An asparagine in a loop of the target sits where all three binding loops of the starting nanobody meet, beside a helical surface rich in small and nonpolar side chains. The target is a NifB/NifX family molybdenum-iron cluster-binding protein from Veillonella montpellierensis, possibly just one domain of it. All structures and changes in binding here are computed and scored, with nothing measured in a lab.

Target sequence: MKIAVTYENGQIFQHFGKSKQWKVYEVENGRSTTSCVLDVEAEGHTARVQFLMDHHIDTVVCGGIGGPALAALKAANITVYPGHTGDADAVVEQVITGAIVADENYTPHTCHHGKN

Starting nanobody: EVQLVESGGGLVQPGGSLRLSCTASGMPSDDYVMGWYRQAPGNQRELAATINNYGFILYADSVKGRFTISRDKNTVYLQMNSLKPEDTAVYYCHLYLRPSPSYRTHYWGQGTQVTVSS

The predicted pose of the binder on its target:
Amino acid sequence: MKIAVTYENGQIFQHFGKSKQWKVYEVENGRSTTSCVLDVEAEGHTARVQFLMDHHIDTVVCGGIGGPALAALKAANITVYPGHTGDADAVVEQVITGAIVADENYTPHTCHHGKN
Amino acid sequence: EVQLVESGGGLVQPGGSLRLSCTASGMPSDDYVMGWYRQAPGNQRELAATINNYGFILYADSVKGRFTISRDKNTVYLQMNSLKPEDTAVYYCHLYLRPSPSYRTHYWGQGTQVTVSS
């Protein structure tokens, strides 16, 4: 499993389409084994999806994301954990351990109640 | 073994139409994305259109409204209308599978030339 995070200076970057970096985590046996930071070379949802597929990314963790970008990731069979803030490593650990309950119920505090 | 059989392509005048097809066989997973990338001379290969196993579609902005991707079982079709000289490229059928140690993630067709020229 490979997880990519919209990334800046240790933190999850809040604007999916504006992010200049990905932090990519390799996950094996429920643990992150390696990670690296990659630069975003092209703008646009299609170029971002192409990049993620080229790097074998199956899961994205991000902050704010617009409907068109989210739809593009779904079309690529990429699982998305949107609406996160804070330390990228910490949030990725929560995803790996299953501490974050995913999109089927949206957390009632942020996504479901219209803060977007 | 995974095989991608492409057909279509050719030379057309601006404003013309072409239809590409690609049939995938030997796929090790039902969790797939199929579609078309294109590469013009001097450019990087770029995604043009994809459709996944659930029917969700992605188009590049440069082709949206002119190209239509569709799927019938393991065959995808790319209907290309209102073709422009900028659409001139080699078009590659692409199969993307969810990453697994048991098979490759990316499979590519041999490529089909599309030339839009008066």

Numbering runs sequentially along each chain, not by an antibody scheme. Every swap is in the nanobody, and each variant is compared with the baseline, the best design so far.

What happens when Asn52 goes to His and Asn53 to Ile? Both CDR2 residues hydrogen-bond to the target's loop asparagine, Asn77, and Asn52 also bonds to the target's Lys74 backbone. The modelled interface deteriorates sharply, leaving no reliable binding pose. Isoleucine's side chain cannot hydrogen-bond and histidine is bulkier than asparagine, so either could disrupt this polar cluster.

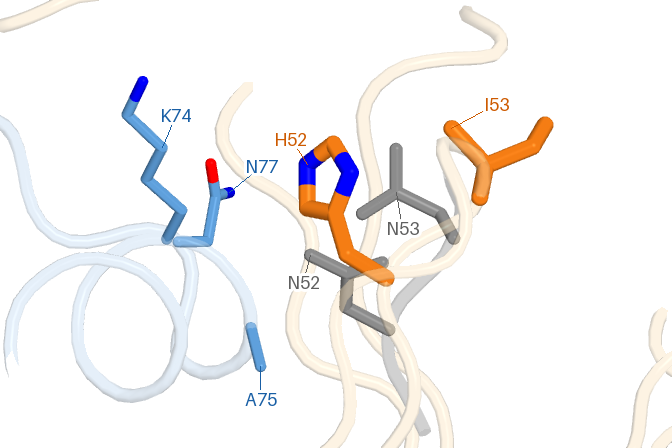
Asn52 to His and Asn53 to Ile near target Lys74, Ala75 and Asn77, with old side chains gray, new ones orange and target residues blue. Throughout, dashed lines are the polar contacts of just the one model drawn; the description keeps to bonds found in a majority of the models.

How does Tyr54 to Pro fare alongside Tyr96 to Phe? Tyr54 in CDR2 grazes the target's Asn77, while Tyr96 in CDR3 rests on its Met53. The variant is far inferior by the score and has no dependable pose. Proline may distort CDR2, or the tyrosine hydroxyl at 96 may be missed.

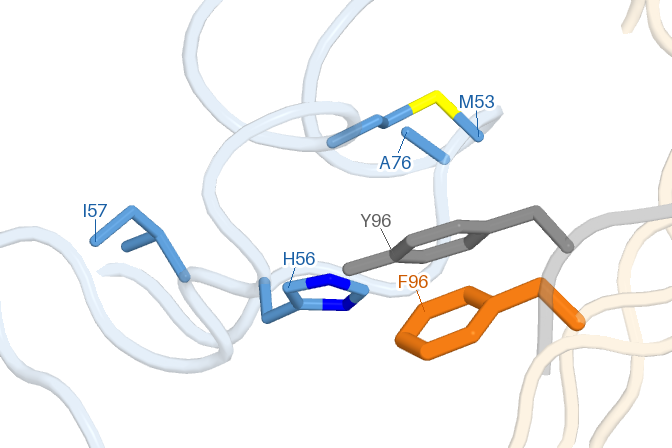
Tyr96 to Phe near target Met53, His56, Ile57 and Ala76.

What of Asp31 to Tyr, Val33 to Ser and Tyr96 to Pro? In CDR1, Asp31 bonds to target Asn77, and Val33 lies against target Met53, Ala76 and Asn77; Tyr96 shares Met53. The trio is predicted to impair binding severely, and placement becomes uncertain. Shrinking both partners of the methionine plausibly costs nonpolar packing.

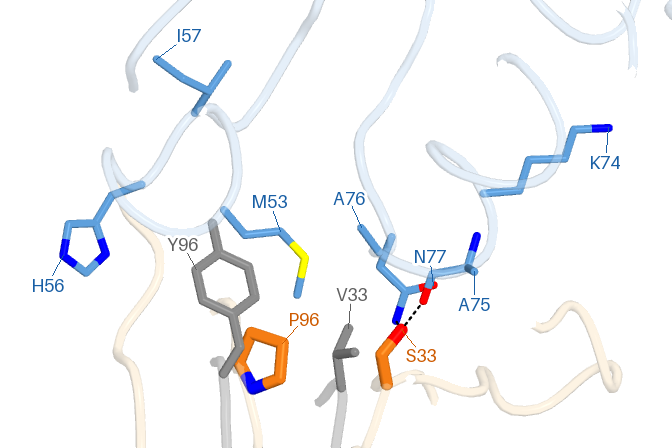
Val33 to Ser and Tyr96 to Pro near target Met53, Ala76 and Asn77.

Suppose Val33 goes to Tyr, Asn52 to Arg and Tyr96 to Asn? Between them, these residues cover the target's Met53 and its stretch from Lys74 to Asn77. Predicted binding is much weaker, without a convincing pose. Two large side chains may crowd a close-fitting surface, while asparagine offers the methionine little nonpolar cover.

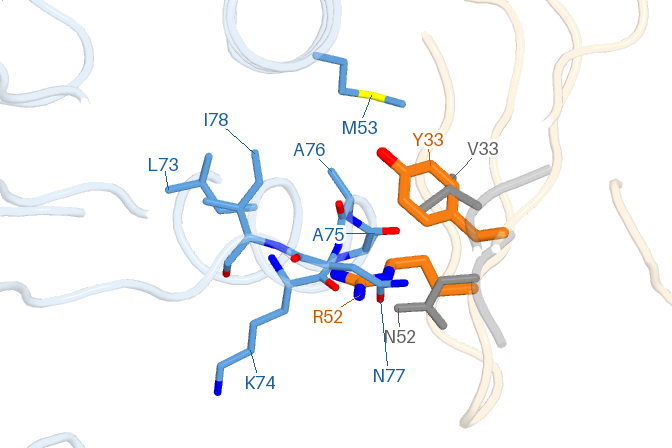
Val33 to Tyr and Asn52 to Arg, overlaid on the baseline pose, near target Met53, Ala75 and Asn77.

What do Tyr59 to Phe and Tyr96 to Leu do? Tyr59 in CDR2 bonds through its backbone to target Thr46, and Tyr96 contacts target Met53. The score is essentially unchanged, so the baseline stays. Phe59 keeps the bond, which needs no hydroxyl. Leu96 only brushes target Met53 and Ala76, but new bonds, including framework Tyr37 to target Asp54, may compensate. A ring at 96 is apparently not essential here.

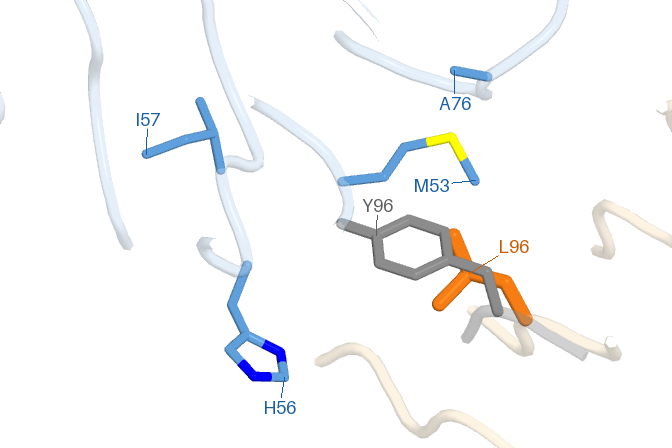
Tyr96 to Leu near target Met53, His56 and Ala76.

And Leu58 to Arg with Tyr96 to Trp? Leu58 in CDR2 nestles against the target's helical Val49 and Ala72, while Tyr96 meets its Met53. The modelled interface deteriorates badly and yields no trustworthy pose. Arginine brings charge to a nonpolar patch, and tryptophan may be too broad.

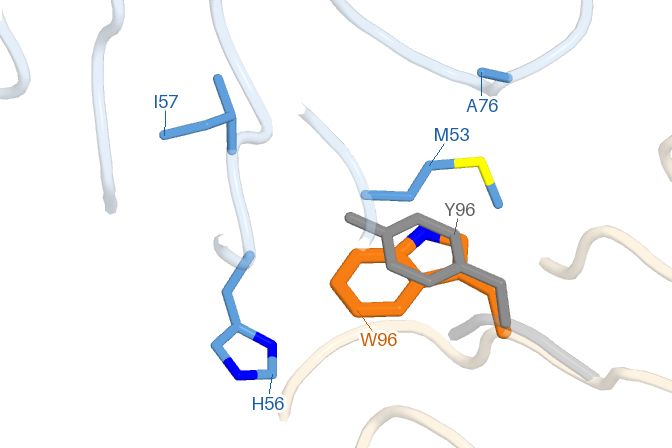
Tyr96 to Trp, overlaid on the baseline pose, near target Met53, His56 and Ala76.

What follows from Pro101 to Asp and His106 to Ser, both in CDR3? Pro101 has no lasting target contact; His106 leans on target Met53 and bonds to its backbone. This variant is predicted to bind more tightly and becomes the baseline. Asp101 makes no steady contact and Ser106 scarcely reaches Met53. However, the nanobody's His94 now meets that methionine, its Arg98 forms a salt bridge with target Asp58, and its Tyr103 reaches target Met1. The gain may come from CDR3 resettling.

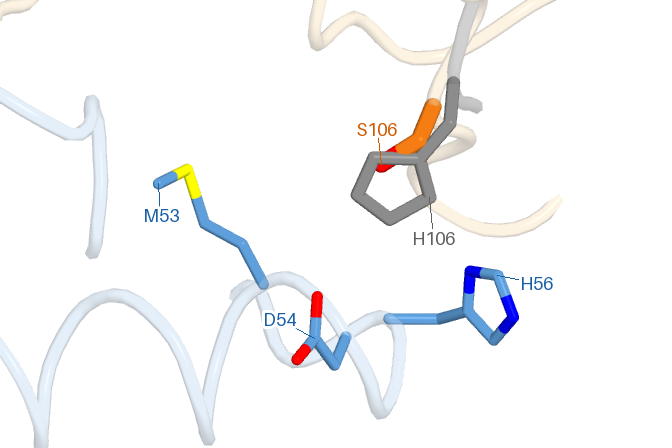
His106 to Ser near target Met53, Asp54 and His56.

How do Val33 to Ile and Phe56 to Asp compare? Val33 now touches target Ala76 and Asn77, and Phe56 in CDR2 lies on target Ala75. The pair is predicted to impair binding. Both new residues keep those contacts, but framework Arg45 and Leu47 lose backbone bonds to target Gln50. A small shift of the whole nanobody may be responsible.

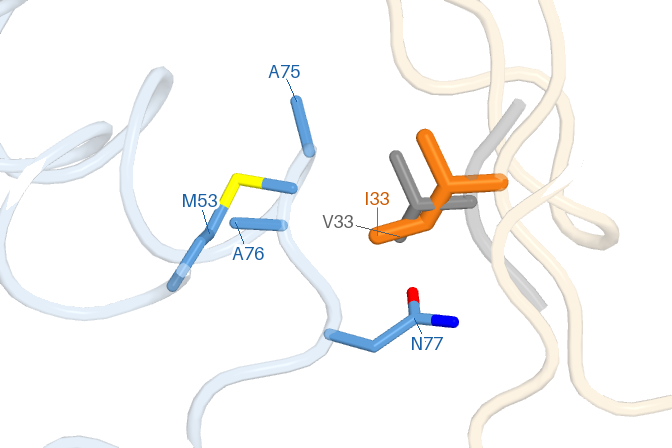
Val33 to Ile near target Met53, Ala76 and Asn77.

What about Leu58 to Val with Tyr103 to Lys? Leu58 spans target Thr46, Val49 and Ala72. Tyr103 in CDR3 lies on target Met1 and Lys2 and bonds to its Glu26 and Glu28. The result is far inferior by the score, with no settled pose. Valine may fall short of the helices, and lysine, though suited to glutamates, gives up the ring's packing.

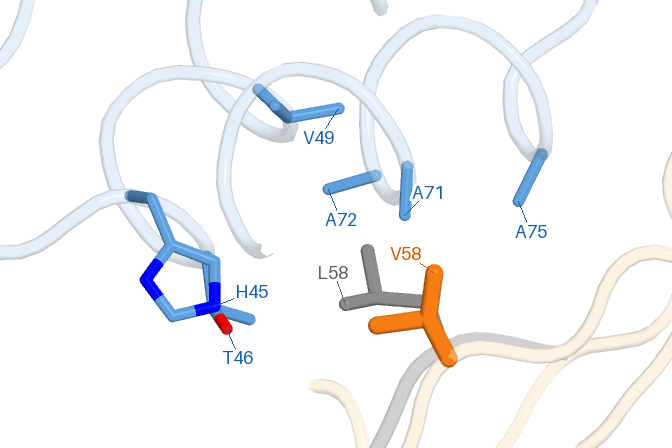
Leu58 to Val near target Thr46, Val49 and Ala72.

What if Val33 to Ile and Phe56 to Asp come with Ser106 to His? The old residues touch target Ala76 and Asn77, Ala75, and, faintly, Met53, respectively. Predicted binding holds level, and the baseline stands. His106 regains its bond and packing at target Met53, Ile33 reaches that residue too, and Asp56 adds target Lys74. Histidine is the only difference from the earlier variant with this pair, so it appears helpful in this setting.

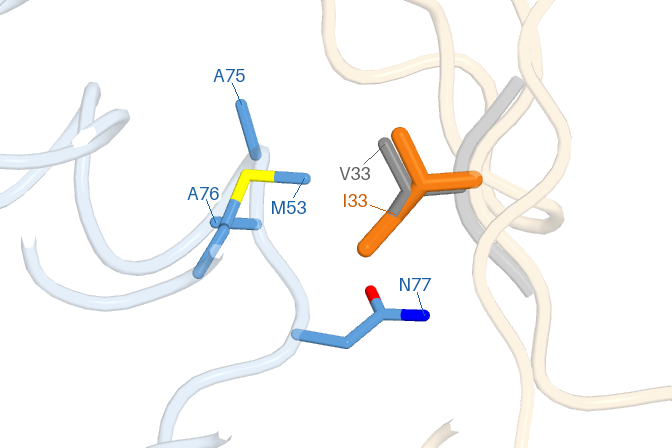
Val33 to Ile near target Met53, Ala75, Ala76 and Asn77.

How does Ser106 to His do with Pro28 to Thr and Ser102 to Asn? Ser106 skims target Met53, while Pro28 in CDR1 and Ser102 in CDR3 make no persistent contact. The variant is predicted to bind more weakly. His106 again engages Met53, but the nanobody's His94 leaves it and Tyr96 trades its bond from the target's Ile57 backbone to Met53's. The previous variant did likewise, so these contacts do not explain the decline.

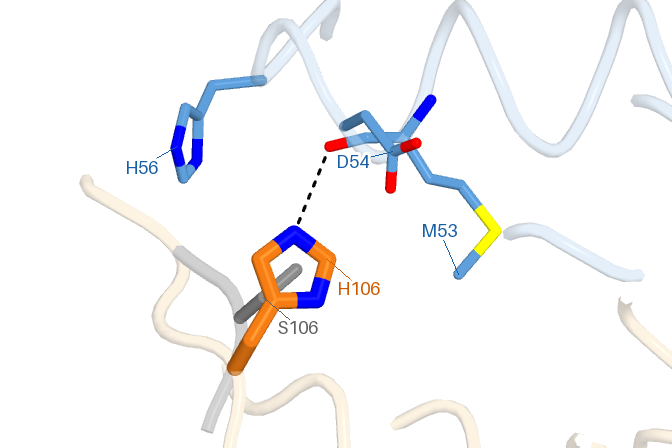
Ser106 to His near target Met53, Asp54 and His56.

What comes of Asp31 to Asn, Phe56 to Asp and Ser106 to His? Asp31 bonds to target Asn77, Phe56 covers target Ala75, and Ser106 hardly meets target Met53. The modelled interface improves, and all three swaps enter the baseline. Asn31 keeps its bond without the charge, Asp56 lies against target Lys74 and Ala75, and His106 grips Met53. The nanobody's Asn52 adds a bond to the target's Ala75 backbone, and its Tyr96 one to target His56. Aspartate may suit the nearby lysine, though no single swap can take credit.

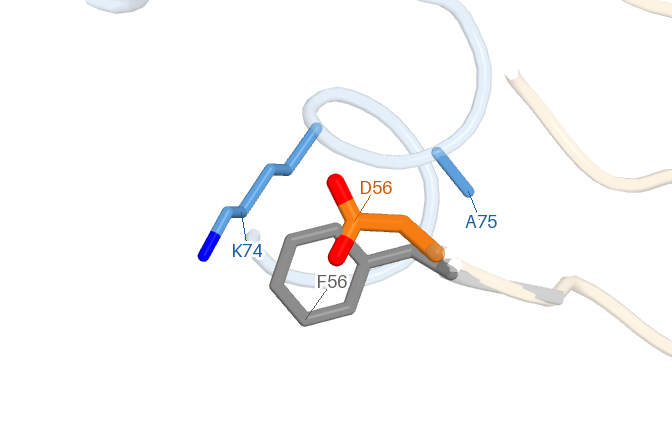
Phe56 to Asp near target Lys74 and Ala75.

Where do Tyr32 to Phe, Val33 to Ile and Tyr96 to Phe lead? In CDR1, Tyr32's backbone bonds to target Asn77 and Val33 contacts target Met53, Ala76 and Asn77. Tyr96 touches target Met53 and bonds to its His56. Predicted binding weakens greatly. Ile33 keeps valine's contacts, but Phe32 loses the bond and Phe96 loses His56. These chemically modest swaps probably remove polar anchors on both sides.

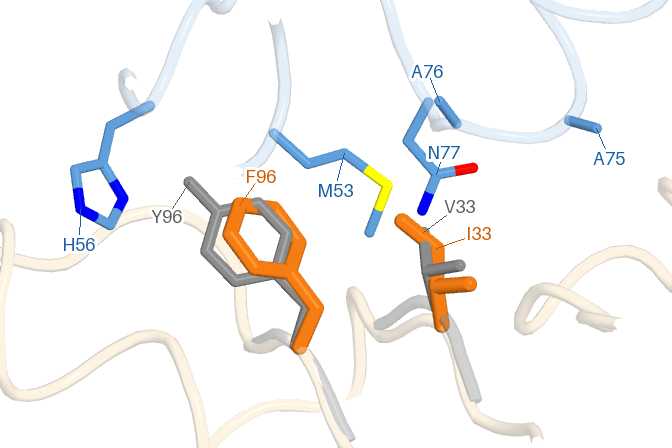
Val33 to Ile and Tyr96 to Phe near target Met53, His56 and Asn77.

What is the effect of Asn31 to Pro, Asn52 to His and Leu58 to Val? Both asparagines bond to target Asn77, Asn52 also holds the target's Lys74 and Ala75 backbone, and Leu58 sits on its helices. The modelled interface deteriorates steeply, with no credible pose. Proline cannot supply the side-chain bond, and the other two swaps both appeared in earlier large losses, so any could contribute.

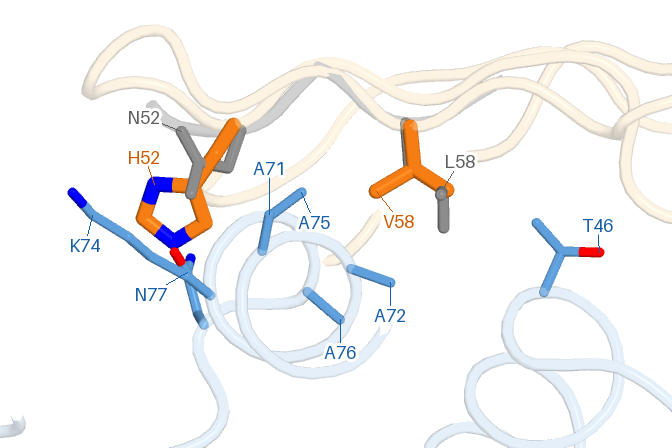
Asn52 to His and Leu58 to Val, overlaid on the baseline pose, near target Thr46, Ala72, Ala75 and Asn77.

How about Asn31 to Ile, Leu58 to Phe and Tyr96 to Gly? These positions contact, in turn, the target's Asn77, its patch around Val49, and its Met53 and His56. This variant is much inferior by the score and cannot be placed reliably. Two hydrogen-bonding side chains vanish, and phenylalanine may fit the helices less well than leucine.

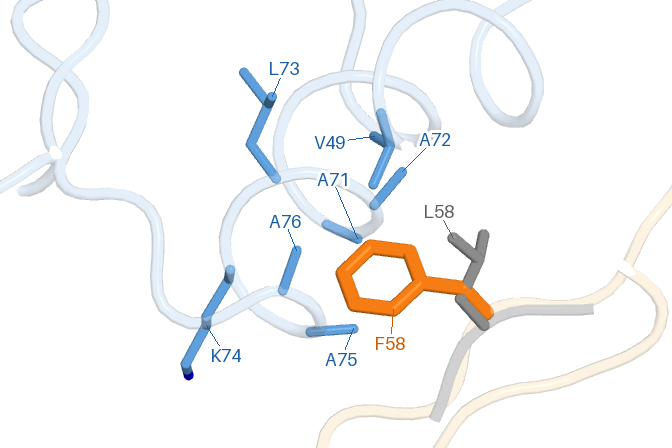
Leu58 to Phe, overlaid on the baseline pose, near target Val49, Ala72 and Ala75.

What happens within CDR2 with Asn52 to His, Ile57 to Leu and Leu58 to Pro? Asn52 bonds around target Asn77, the nanobody's Ile57 grazes target Ala75, and Leu58 covers target Thr46, Val49 and Ala72. The swaps are predicted to impair binding heavily, and no clear pose emerges. Proline may bend the backbone as well as shorten the side chain, while histidine may again upset the asparagine's bonds.

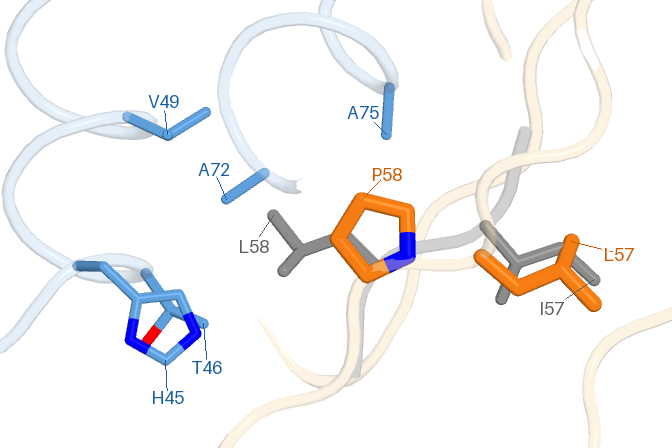
Ile57 to Leu and Leu58 to Pro, overlaid on the baseline pose, near target Thr46, Val49, Ala72 and Ala75.

And Tyr54 to Ser, Ile57 to Leu and His106 to Tyr? The first two lightly touch target Asn77 and Ala75, respectively, and His106 engages target Met53. The variant is predicted to bind more weakly. Ser54 loses contact and Leu57 changes little. Tyr106 keeps the Met53 backbone bond but moves its packing to target Asp54 and His56, adding bonds to Asp54. Lost cover on the methionine, or Arg98's lost bond to the target's Ile57 backbone, may outweigh those additions.

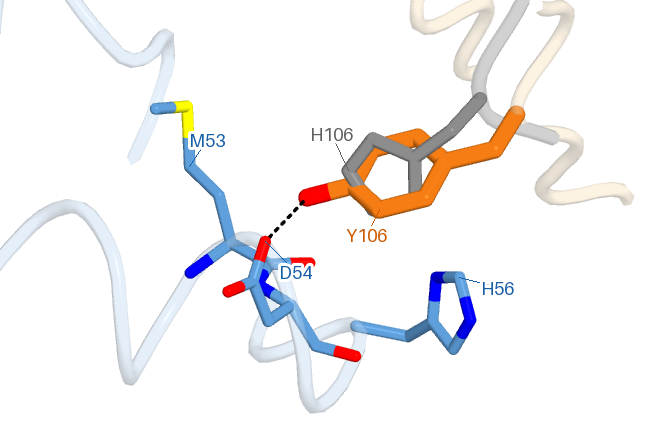
His106 to Tyr near target Met53, Asp54 and His56.

The best design overall carries Asp31 to Asn, Phe56 to Asp and Pro101 to Asp, with histidine back at 106. It is far superior to the start by the score, and its interface is predicted with confidence.

Final nanobody: EVQLVESGGGLVQPGGSLRLSCTASGMPSDNYVMGWYRQAPGNQRELAATINNYGDILYADSVKGRFTISRDKNTVYLQMNSLKPEDTAVYYCHLYLRPSDSYRTHYWGQGTQVTVSS

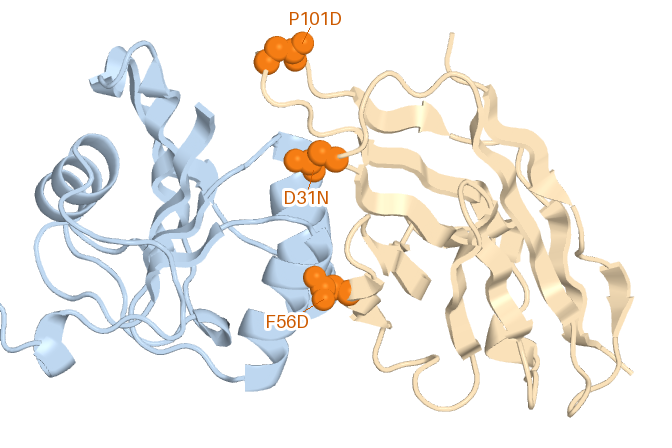
The final complex, with the target pale blue, the nanobody pale orange and side chains that differ from the start as orange spheres.

For this target, the predictions favor compact hydrogen-bonding side chains around its Asn77, supplied by the nanobody's Asn31, Asn52 and Asn53. Target Met53 is best served by Val33, His106 and Tyr96, whose hydroxyl can also reach target His56. The target's Thr46, Val49 and Ala72 suit a medium nonpolar side chain, Leu58. Charges fit at the edges, with Arg98 and Arg104 pairing with target Asp58, and Asp56 beside target Lys74, while the framework holds target Gln50.

The predictions disfavor bulkier residues at 52, proline in the contacting parts of the loops, and losing bonds to the target's Asn77. Every variant that replaced Leu58 fared far worse, as did all that replaced Tyr96 except the one with leucine. Because the swaps always came in groups, these are patterns across variants, with few effects pinned to one residue.